# Designing a nanobody against a bacterial WYL domain-containing protein

A tryptophan on a β-strand is the most distinctive residue of this site on the target, a bacterial WYL domain-containing protein.

Target sequence: MIVETPLKFVYKNWKNETKERTVVPIGVWHGKTEFHPEEQWFLKARDLEKGEERDFALLDIQKFVKA

Starting nanobody: DVQLVESGGGLVQPGGSLRLSCAASGFISSIKAMGWFRQAPGKEREFIGAIILPGGKTFYAVSVKGRFTISRDNSKNTLYLQMNSLRPEDTAVYYCAAGRRDSSTGRVIRYWGQGTLVTVSS

A model of the two together, with the target as the first chain:
């Protein structure tokens, strides 16, 4: 479900690599994923480059490009 | 090392408004995100919303979007939750939370306040 305008942010992945991501936010939730076994905040969003939904750990978002 | 103290809870009638505060102290320069959760009696803790401190971007749970607003006063290290159009189902203990990553281990470190009670009832 697409409910917000696109966001751009610099994201640090689990390999400590940073890359700019362009996404459409779906929602924010708190919990765990298979790749993040500790409870934390996640942004669920459609990754426009990959064309699929992904969960981004809020603590790994480094900065917003548009904000 | 980081302390969070909520305040502003109380009794309010349906349709009313209330503003919660969360004062942060201690080693706060490393905090990267803050947010609000709530827990009603007999229910699991529910995420309400969060702010990512670099850039100030806010995000909200669907249940409160449009009614609740998160803001922060950087000069006072205080997080706010403005609650409007309150309903009986908003009755809960409201918790402030903060988070960071440990730079040496990558582990998530979270801090919780003790909570402040909000009761919405006529």
């Amino acid at each position: 479900m697409i409910v917000e305008t696109p966001l751009k942010f610099v994201y640090k992945n689990w390999k400590n690599e940073t890359k700019e991501r362009t996404v459409v936010p779906i929602g924010v939730w708190h919990g765990k994923t298979e790749f993040h076994p500790e409870e934390q905040w996640f942004l669920k969003a459609r990754d426009l480059e990959k064309g699929e939904e992904r969960d981004f750990a809020l603590l790994d978002i480094q900065k917003f490009v548009k904000a | 090392d980081v302390q969070l103290v909520e305040s502003g809870g109380g009794l309010v009638q349906p349709g009313g408004s209330l503003r919660l505060s969360c004062a942060a102290s201690g080693f706060i320069s490393s905090i990267k995100a803050m947010g609000w959760f709530r827990q009603a009696p007999g229910k699991e803790r529910e995420f309400i919303g969060a702010i990512i401190l670099p850039g100030g971007k806010t995000f909200y749970a669907v249940s409160v979007k449009g009614r609740f607003t998160i803001s922060r006063d950087n000069s006072k290290n205080t997080l706010y939750l403005q609650m409007n159009s309150l309903r009986p189902e908003d009755t809960a203990v409201y918790y402030c939370a903060a988070g960071r990553r440990d730079s040496s281990t990558g582990r998530v470190i979270r801090y919780w306040g003790q909570g402040t009670l909000v009761t919405v009832s006529s």

All structures and changes in binding are computed, and none is confirmed by measurement. A script makes each mutant from the parent sequence, meaning the best design so far, and only mutants that improve on it are carried forward. Mutations are always in the binder, and numbering is sequential along each chain rather than following an antibody scheme.

## 1. p.Gly99Leu

For the p.Gly99Leu mutant, binding probably improves greatly. The starting nanobody has no reliable placement, whereas Leu99 in CDR3 now rests against target Trp41 and Leu59. Leucine plausibly supplies a hydrophobic surface that glycine lacks. This becomes the parent sequence.

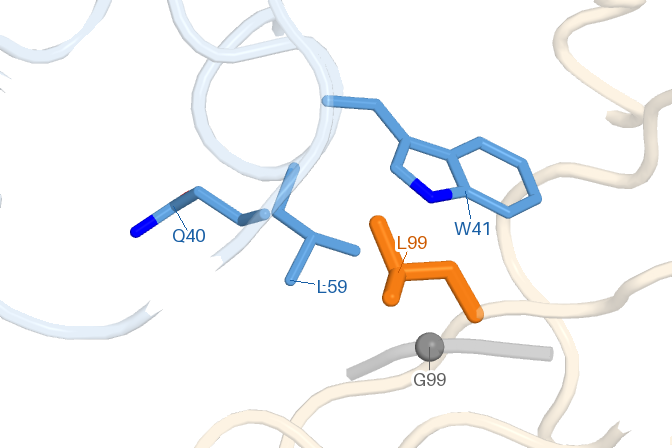
p.Gly99Leu near target Gln40, Trp41 and Leu59, with the old residue gray, the new orange and the target's blue. These views use one predicted model apiece and draw its polar contacts as dashes; the description keeps to bonds found in a majority of the models.

## 2. p.Leu99Trp, p.Arg107Tyr

My prediction is that p.Leu99Trp with p.Arg107Tyr weakens binding sharply. These CDR3 mutations replace the leucine against target Trp41 and Leu59 and remove a salt bridge to target Glu38. No convincing complex remains, whether through added bulk or lost charge.

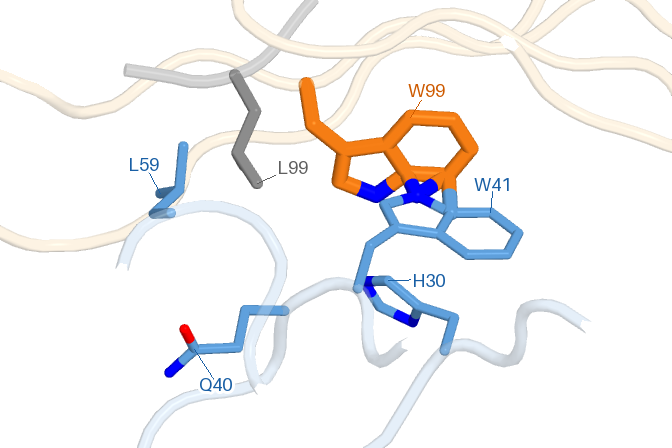
p.Leu99Trp near target His30, Trp41 and Leu59.

## 3. p.Arg110Phe

The binder is changed by p.Arg110Phe, and severe impairment is predicted. Arg110 in CDR3 lies against target Glu39; with phenylalanine, the nanobody's placement becomes uncertain. A rigid, nonpolar ring may suit this polar spot poorly.

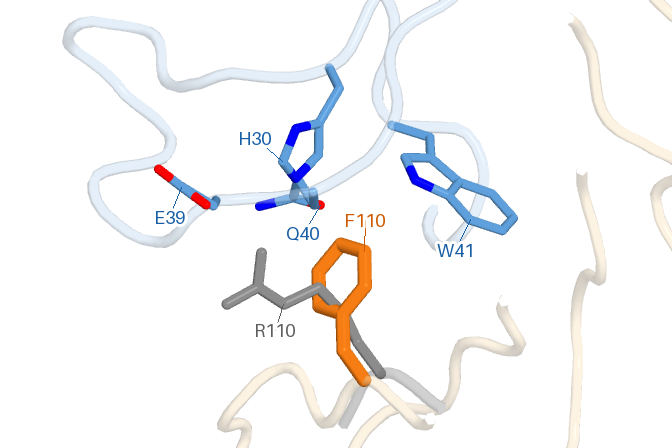
p.Arg110Phe near target His30, Glu39 and Trp41.

## 4. p.Ala33Leu, p.Phe59Asn, p.Arg110Met

With p.Ala33Leu, p.Phe59Asn and p.Arg110Met, binding probably deteriorates greatly. In the parent sequence, Ala33 in CDR1 meets target Trp41, Arg110 meets target Glu39, and Phe59 in CDR2 covers target Leu7, Val28, Leu43 and Phe64. Polar asparagine seems ill suited to that greasy patch, though any of these mutations could explain the unreliable docking.

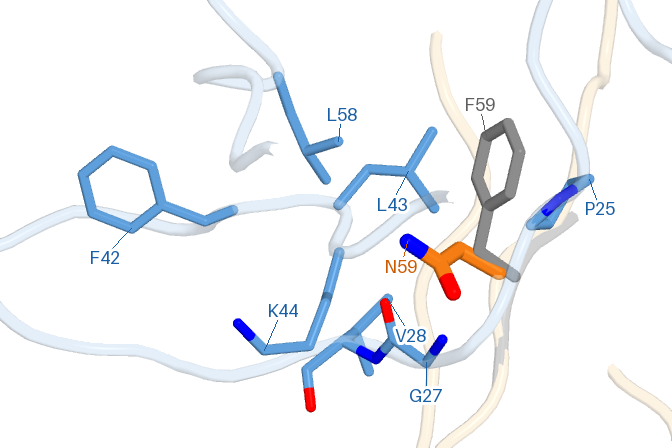
p.Phe59Asn overlaid on the earlier pose, near target Pro25, Val28 and Leu43.

## 5. p.Pro54Ala, p.Lys57Phe, p.Val108Leu

I expect p.Pro54Ala, p.Lys57Phe and p.Val108Leu together to weaken binding greatly. Beforehand, CDR2's Pro54 grazes target Phe64, Lys57 lies along target Leu7 and Phe64, and CDR3's Val108 meets target Glu38, Gln40 and Leu59. The mutant has no dependable pose, and these contacts single out no cause.

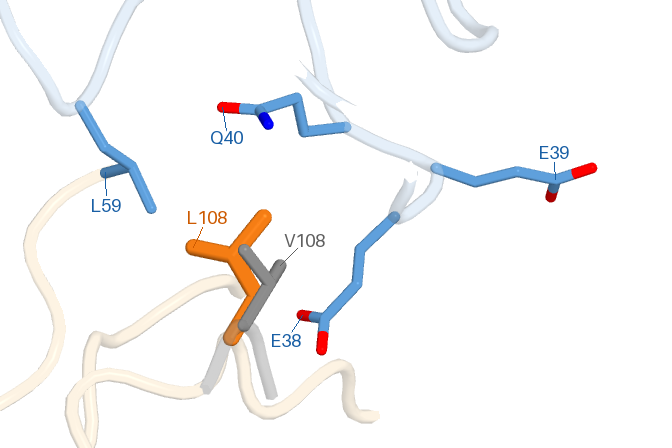
p.Val108Leu near target Glu38, Gln40 and Leu59.

## 6. p.Lys32Tyr, p.Pro54Val, p.Leu99Tyr

The binder receives p.Lys32Tyr, p.Pro54Val and p.Leu99Tyr, and a large predicted loss follows. Lys32 in CDR1 hydrogen-bonds to the backbone of target Leu59 and Ile61 in the parent sequence. The mutant cannot be placed reliably, perhaps because those bonds go or Tyr99 crowds target Trp41. The part played by binder Val54 is unclear.

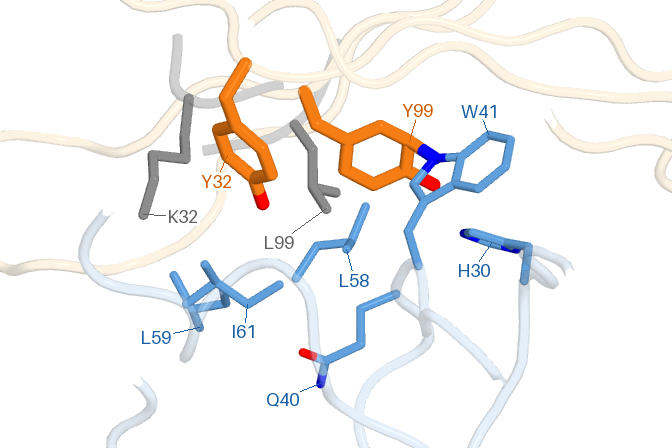
p.Leu99Tyr and p.Lys32Tyr near target Trp41, Leu59 and Ile61.

## 7. p.Ala98Leu, p.Val108Arg

For the p.Ala98Leu and p.Val108Arg mutant, binding probably deteriorates sharply. In CDR3, Ala98 originally brushes target Trp41, while Val108 fits against target Glu38, Gln40 and Leu59. Both replacements are larger, so crowding may explain why no clear pose emerges.

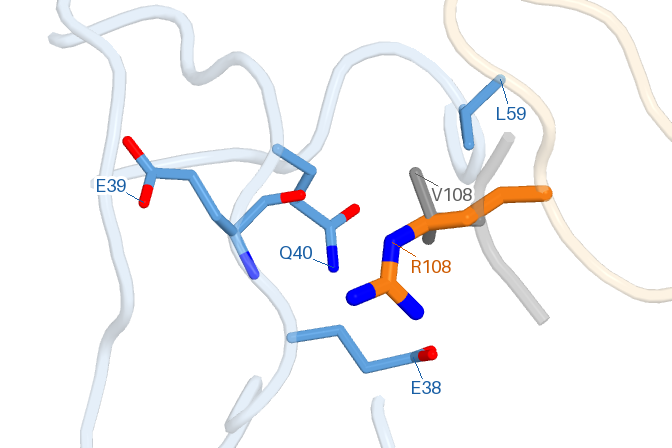
p.Val108Arg overlaid on the earlier pose, near target Glu38, Gln40 and Leu59.

## 8. p.Arg107Tyr

My prediction is that p.Arg107Tyr alone weakens binding greatly. Neutral tyrosine cannot keep the salt bridge to target Glu38, and docking becomes uncertain, suggesting that the charge pair matters. This mutation could by itself account for mutant 2, leaving p.Leu99Trp unresolved.

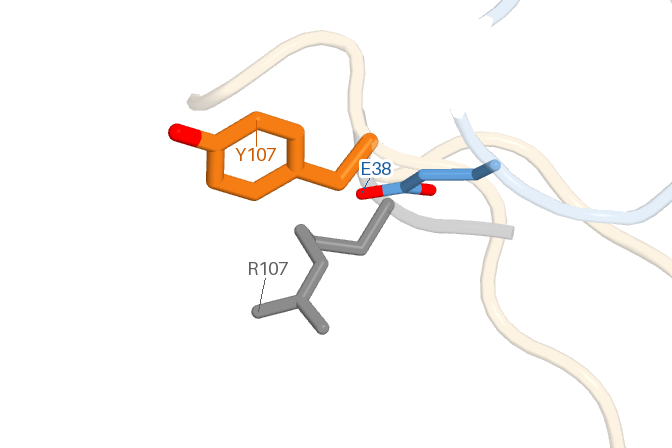
p.Arg107Tyr near target Glu38.

## 9. p.Lys32Ala, p.Lys57Arg, p.Arg110Phe

The binder is changed by p.Lys32Ala, p.Lys57Arg and p.Arg110Phe, with severe impairment expected. Alanine cannot reproduce Lys32's bonds to the target backbone, and arginine alters the side chain facing target Leu7 and Phe64. No credible complex forms, but p.Arg110Phe alone already has that effect.

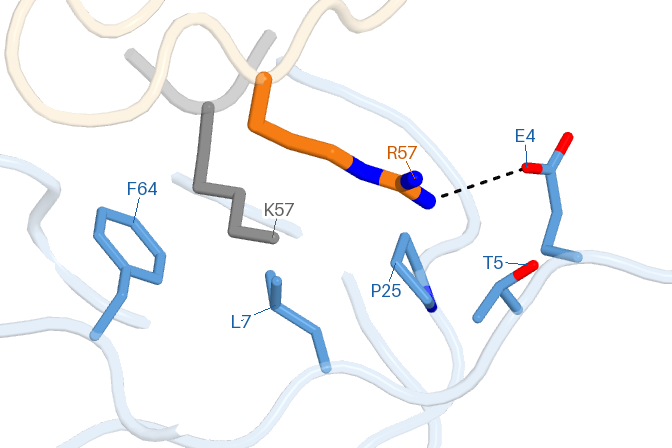
p.Lys57Arg near target Leu7, Pro25 and Phe64.

## 10. p.Ile52Leu, p.Arg110Glu

With p.Ile52Leu and p.Arg110Glu, binding probably improves. Leu52 in CDR2 keeps isoleucine's contacts with target Leu58, Ile61 and Phe64. Where Arg110 leans on target Glu39, Glu110 hydrogen-bonds to target His30 and Trp41, whose ring NH groups suit a carboxylate.

These bonds may outweigh both the like charge of nearby target Glu39 and binder Phe59's lost contact with target Val28, although neither mutation is tested alone. Both enter the parent sequence.

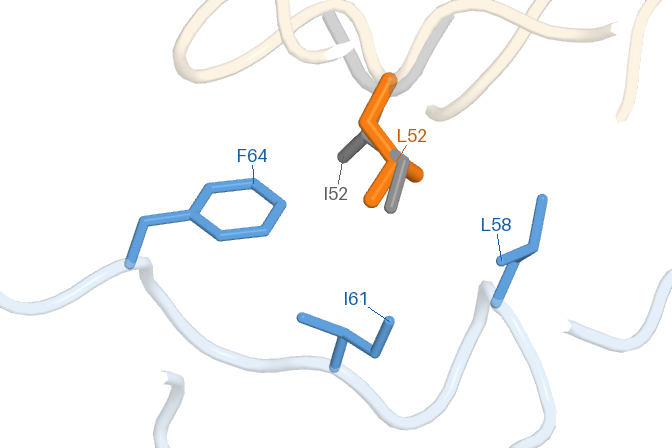
p.Ile52Leu near target Leu58, Ile61 and Phe64.

## 11. p.Lys32Ala, p.Leu99Phe, p.Glu110Arg

I expect p.Lys32Ala, p.Leu99Phe and p.Glu110Arg to weaken binding sharply. They shorten a side chain touching target Leu59, enlarge one against target Trp41, and remove the carboxylate bonded to target His30 and Trp41. Each could contribute to the loss of a defined pose.

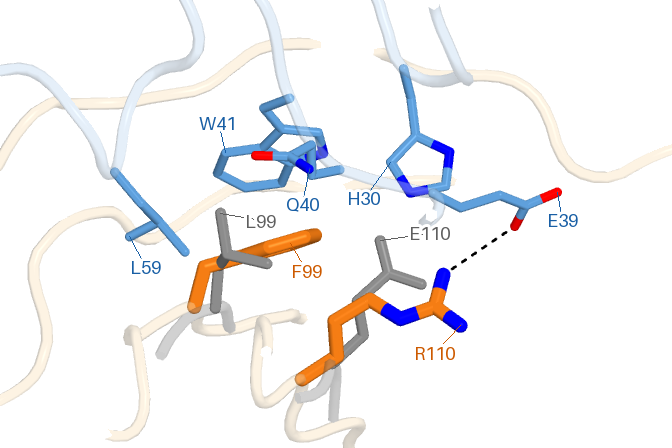
p.Glu110Arg and p.Leu99Phe near target His30, Trp41 and Leu59.

## 12. p.Lys57Tyr, p.Leu99Tyr

The binder receives p.Lys57Tyr and p.Leu99Tyr, and modelled binding falls steeply. Rings replace the lysine along target Leu7 and Phe64 and the leucine against target Trp41 and Leu59. Placement becomes unreliable, possibly because these surfaces fit aliphatic chains better.

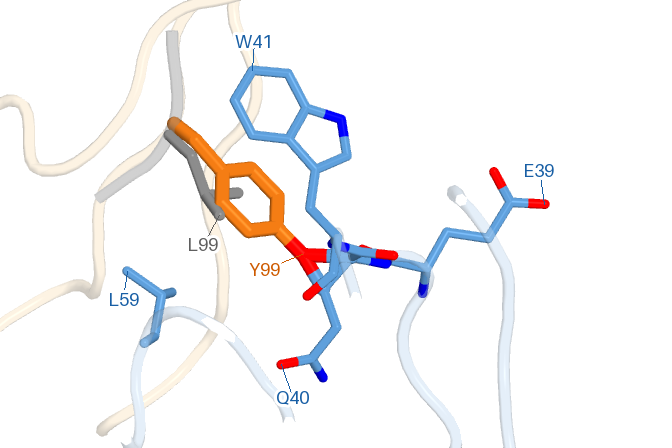
p.Leu99Tyr near target Gln40, Trp41 and Leu59.

## 13. p.Ala33Lys, p.Arg101Ser

For the p.Ala33Lys and p.Arg101Ser mutant, binding probably deteriorates greatly. Arg101 in CDR3 normally rests on target Leu59 and forms a salt bridge with target Asp60. Serine gives up that reach and charge, while binder Lys33 may crowd target Trp41. Either could explain the uncertain docking.

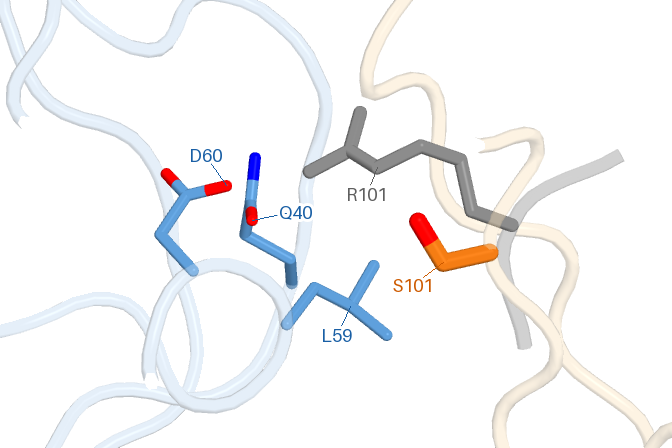
p.Arg101Ser overlaid on the earlier pose, near target Leu59 and Asp60.

## 14. p.Pro54Ile, p.Gly56Asp, p.Thr58Ala

My prediction is that p.Pro54Ile, p.Gly56Asp and p.Thr58Ala, all in CDR2, strengthen binding. Ile54 sits against target Phe64, which proline only grazes, while binder positions 56 and 58 make no lasting target contact before or after. Better hydrophobic packing is a plausible cause, but loop shape may also matter. All three join the parent sequence.

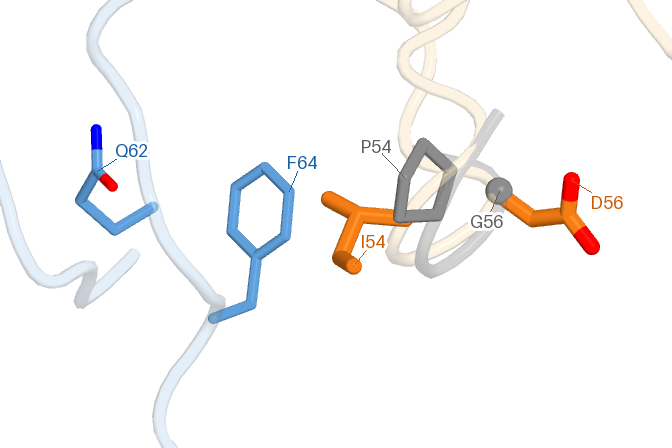
p.Pro54Ile and p.Gly56Asp near target Gln62 and Phe64.

## 15. p.Gly55Glu, p.Val108Leu, p.Glu110Asp

The binder is changed by p.Gly55Glu, p.Val108Leu and p.Glu110Asp, and impairment is predicted. Asp110, perhaps too short, loses the hydrogen bonds to target His30 and Trp41, and binder positions 101 and 108 lose contact with target Leu59.

The gains apparently fail to compensate. Glu55 meets target Phe64 more fully than glycine, Leu108 makes a backbone hydrogen bond to target Glu38, and target Val28 gains packing from binder Phe59 and a backbone hydrogen bond with binder Tyr60.

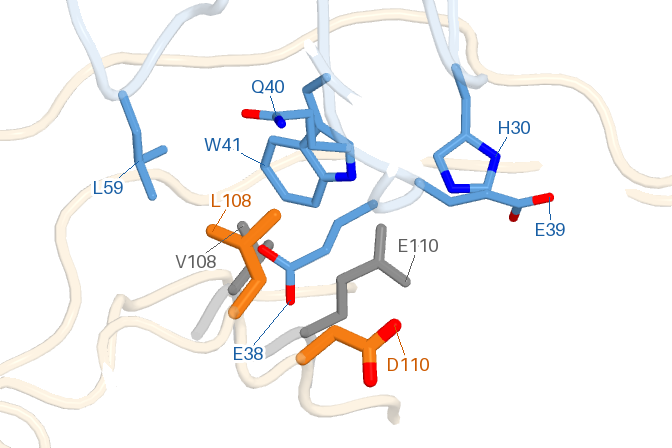
p.Val108Leu and p.Glu110Asp near target His30, Glu38, Trp41 and Leu59.

## 16. p.Lys32Met

For the p.Lys32Met mutant, binding probably deteriorates sharply. Lys32 rests on target Leu59, and with methionine no trustworthy pose remains. Packing alone does not explain this, since methionine is similar in size, so lysine's charged tip may matter.

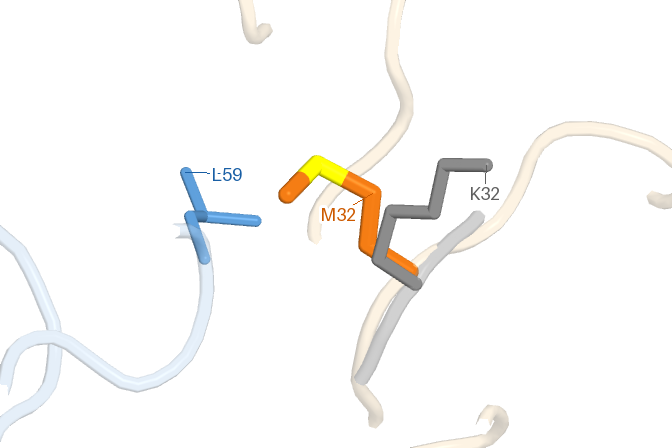
p.Lys32Met overlaid on the earlier pose, near target Leu59.

## What this target wants

Mutant 14 is the best overall, carrying p.Ile52Leu, p.Pro54Ile, p.Gly56Asp, p.Thr58Ala, p.Gly99Leu and p.Arg110Glu. It is predicted to bind far better than the start, with moderate confidence in its interface.

Final nanobody: DVQLVESGGGLVQPGGSLRLSCAASGFISSIKAMGWFRQAPGKEREFIGAILLIGDKAFYAVSVKGRFTISRDNSKNTLYLQMNSLRPEDTAVYYCAALRRDSSTGRVIEYWGQGTLVTVSS

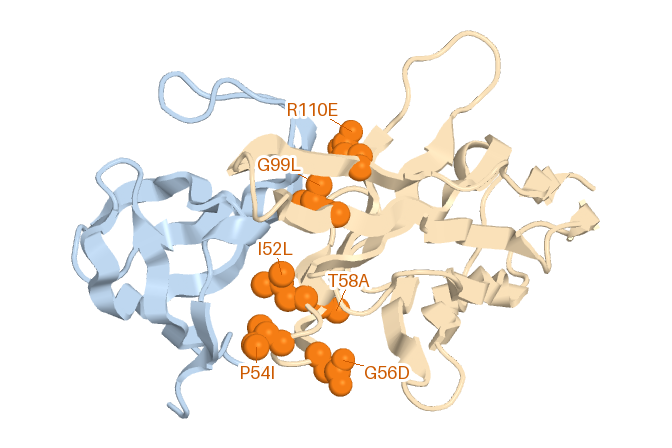
The final complex, with the target pale blue, the binder pale orange and side chains that differ from the start as orange spheres.

The predictions favor hydrophobic cover for two target patches. Around target Trp41, this comes from binder Leu99, small alanines at 33, 50 and 97, and framework Phe37 and Phe47. Around target Phe64, it comes from binder Leu52, Ile54, Phe59 and the chain of Lys57.

They also favor specific polar partners: binder Glu110 for target His30 and Trp41, Arg107 for target Glu38, and Arg101 for target Asp60. Binder Lys32 and compact Val108 are best kept beside target Leu59.

The clearest binder substitutions to avoid are Met32, Tyr107 and Phe110, each unfavorable alone. Aromatics at 99, larger residues at 33 or 108, and aspartate at 110 also look unfavorable, but that evidence comes only from combined mutations.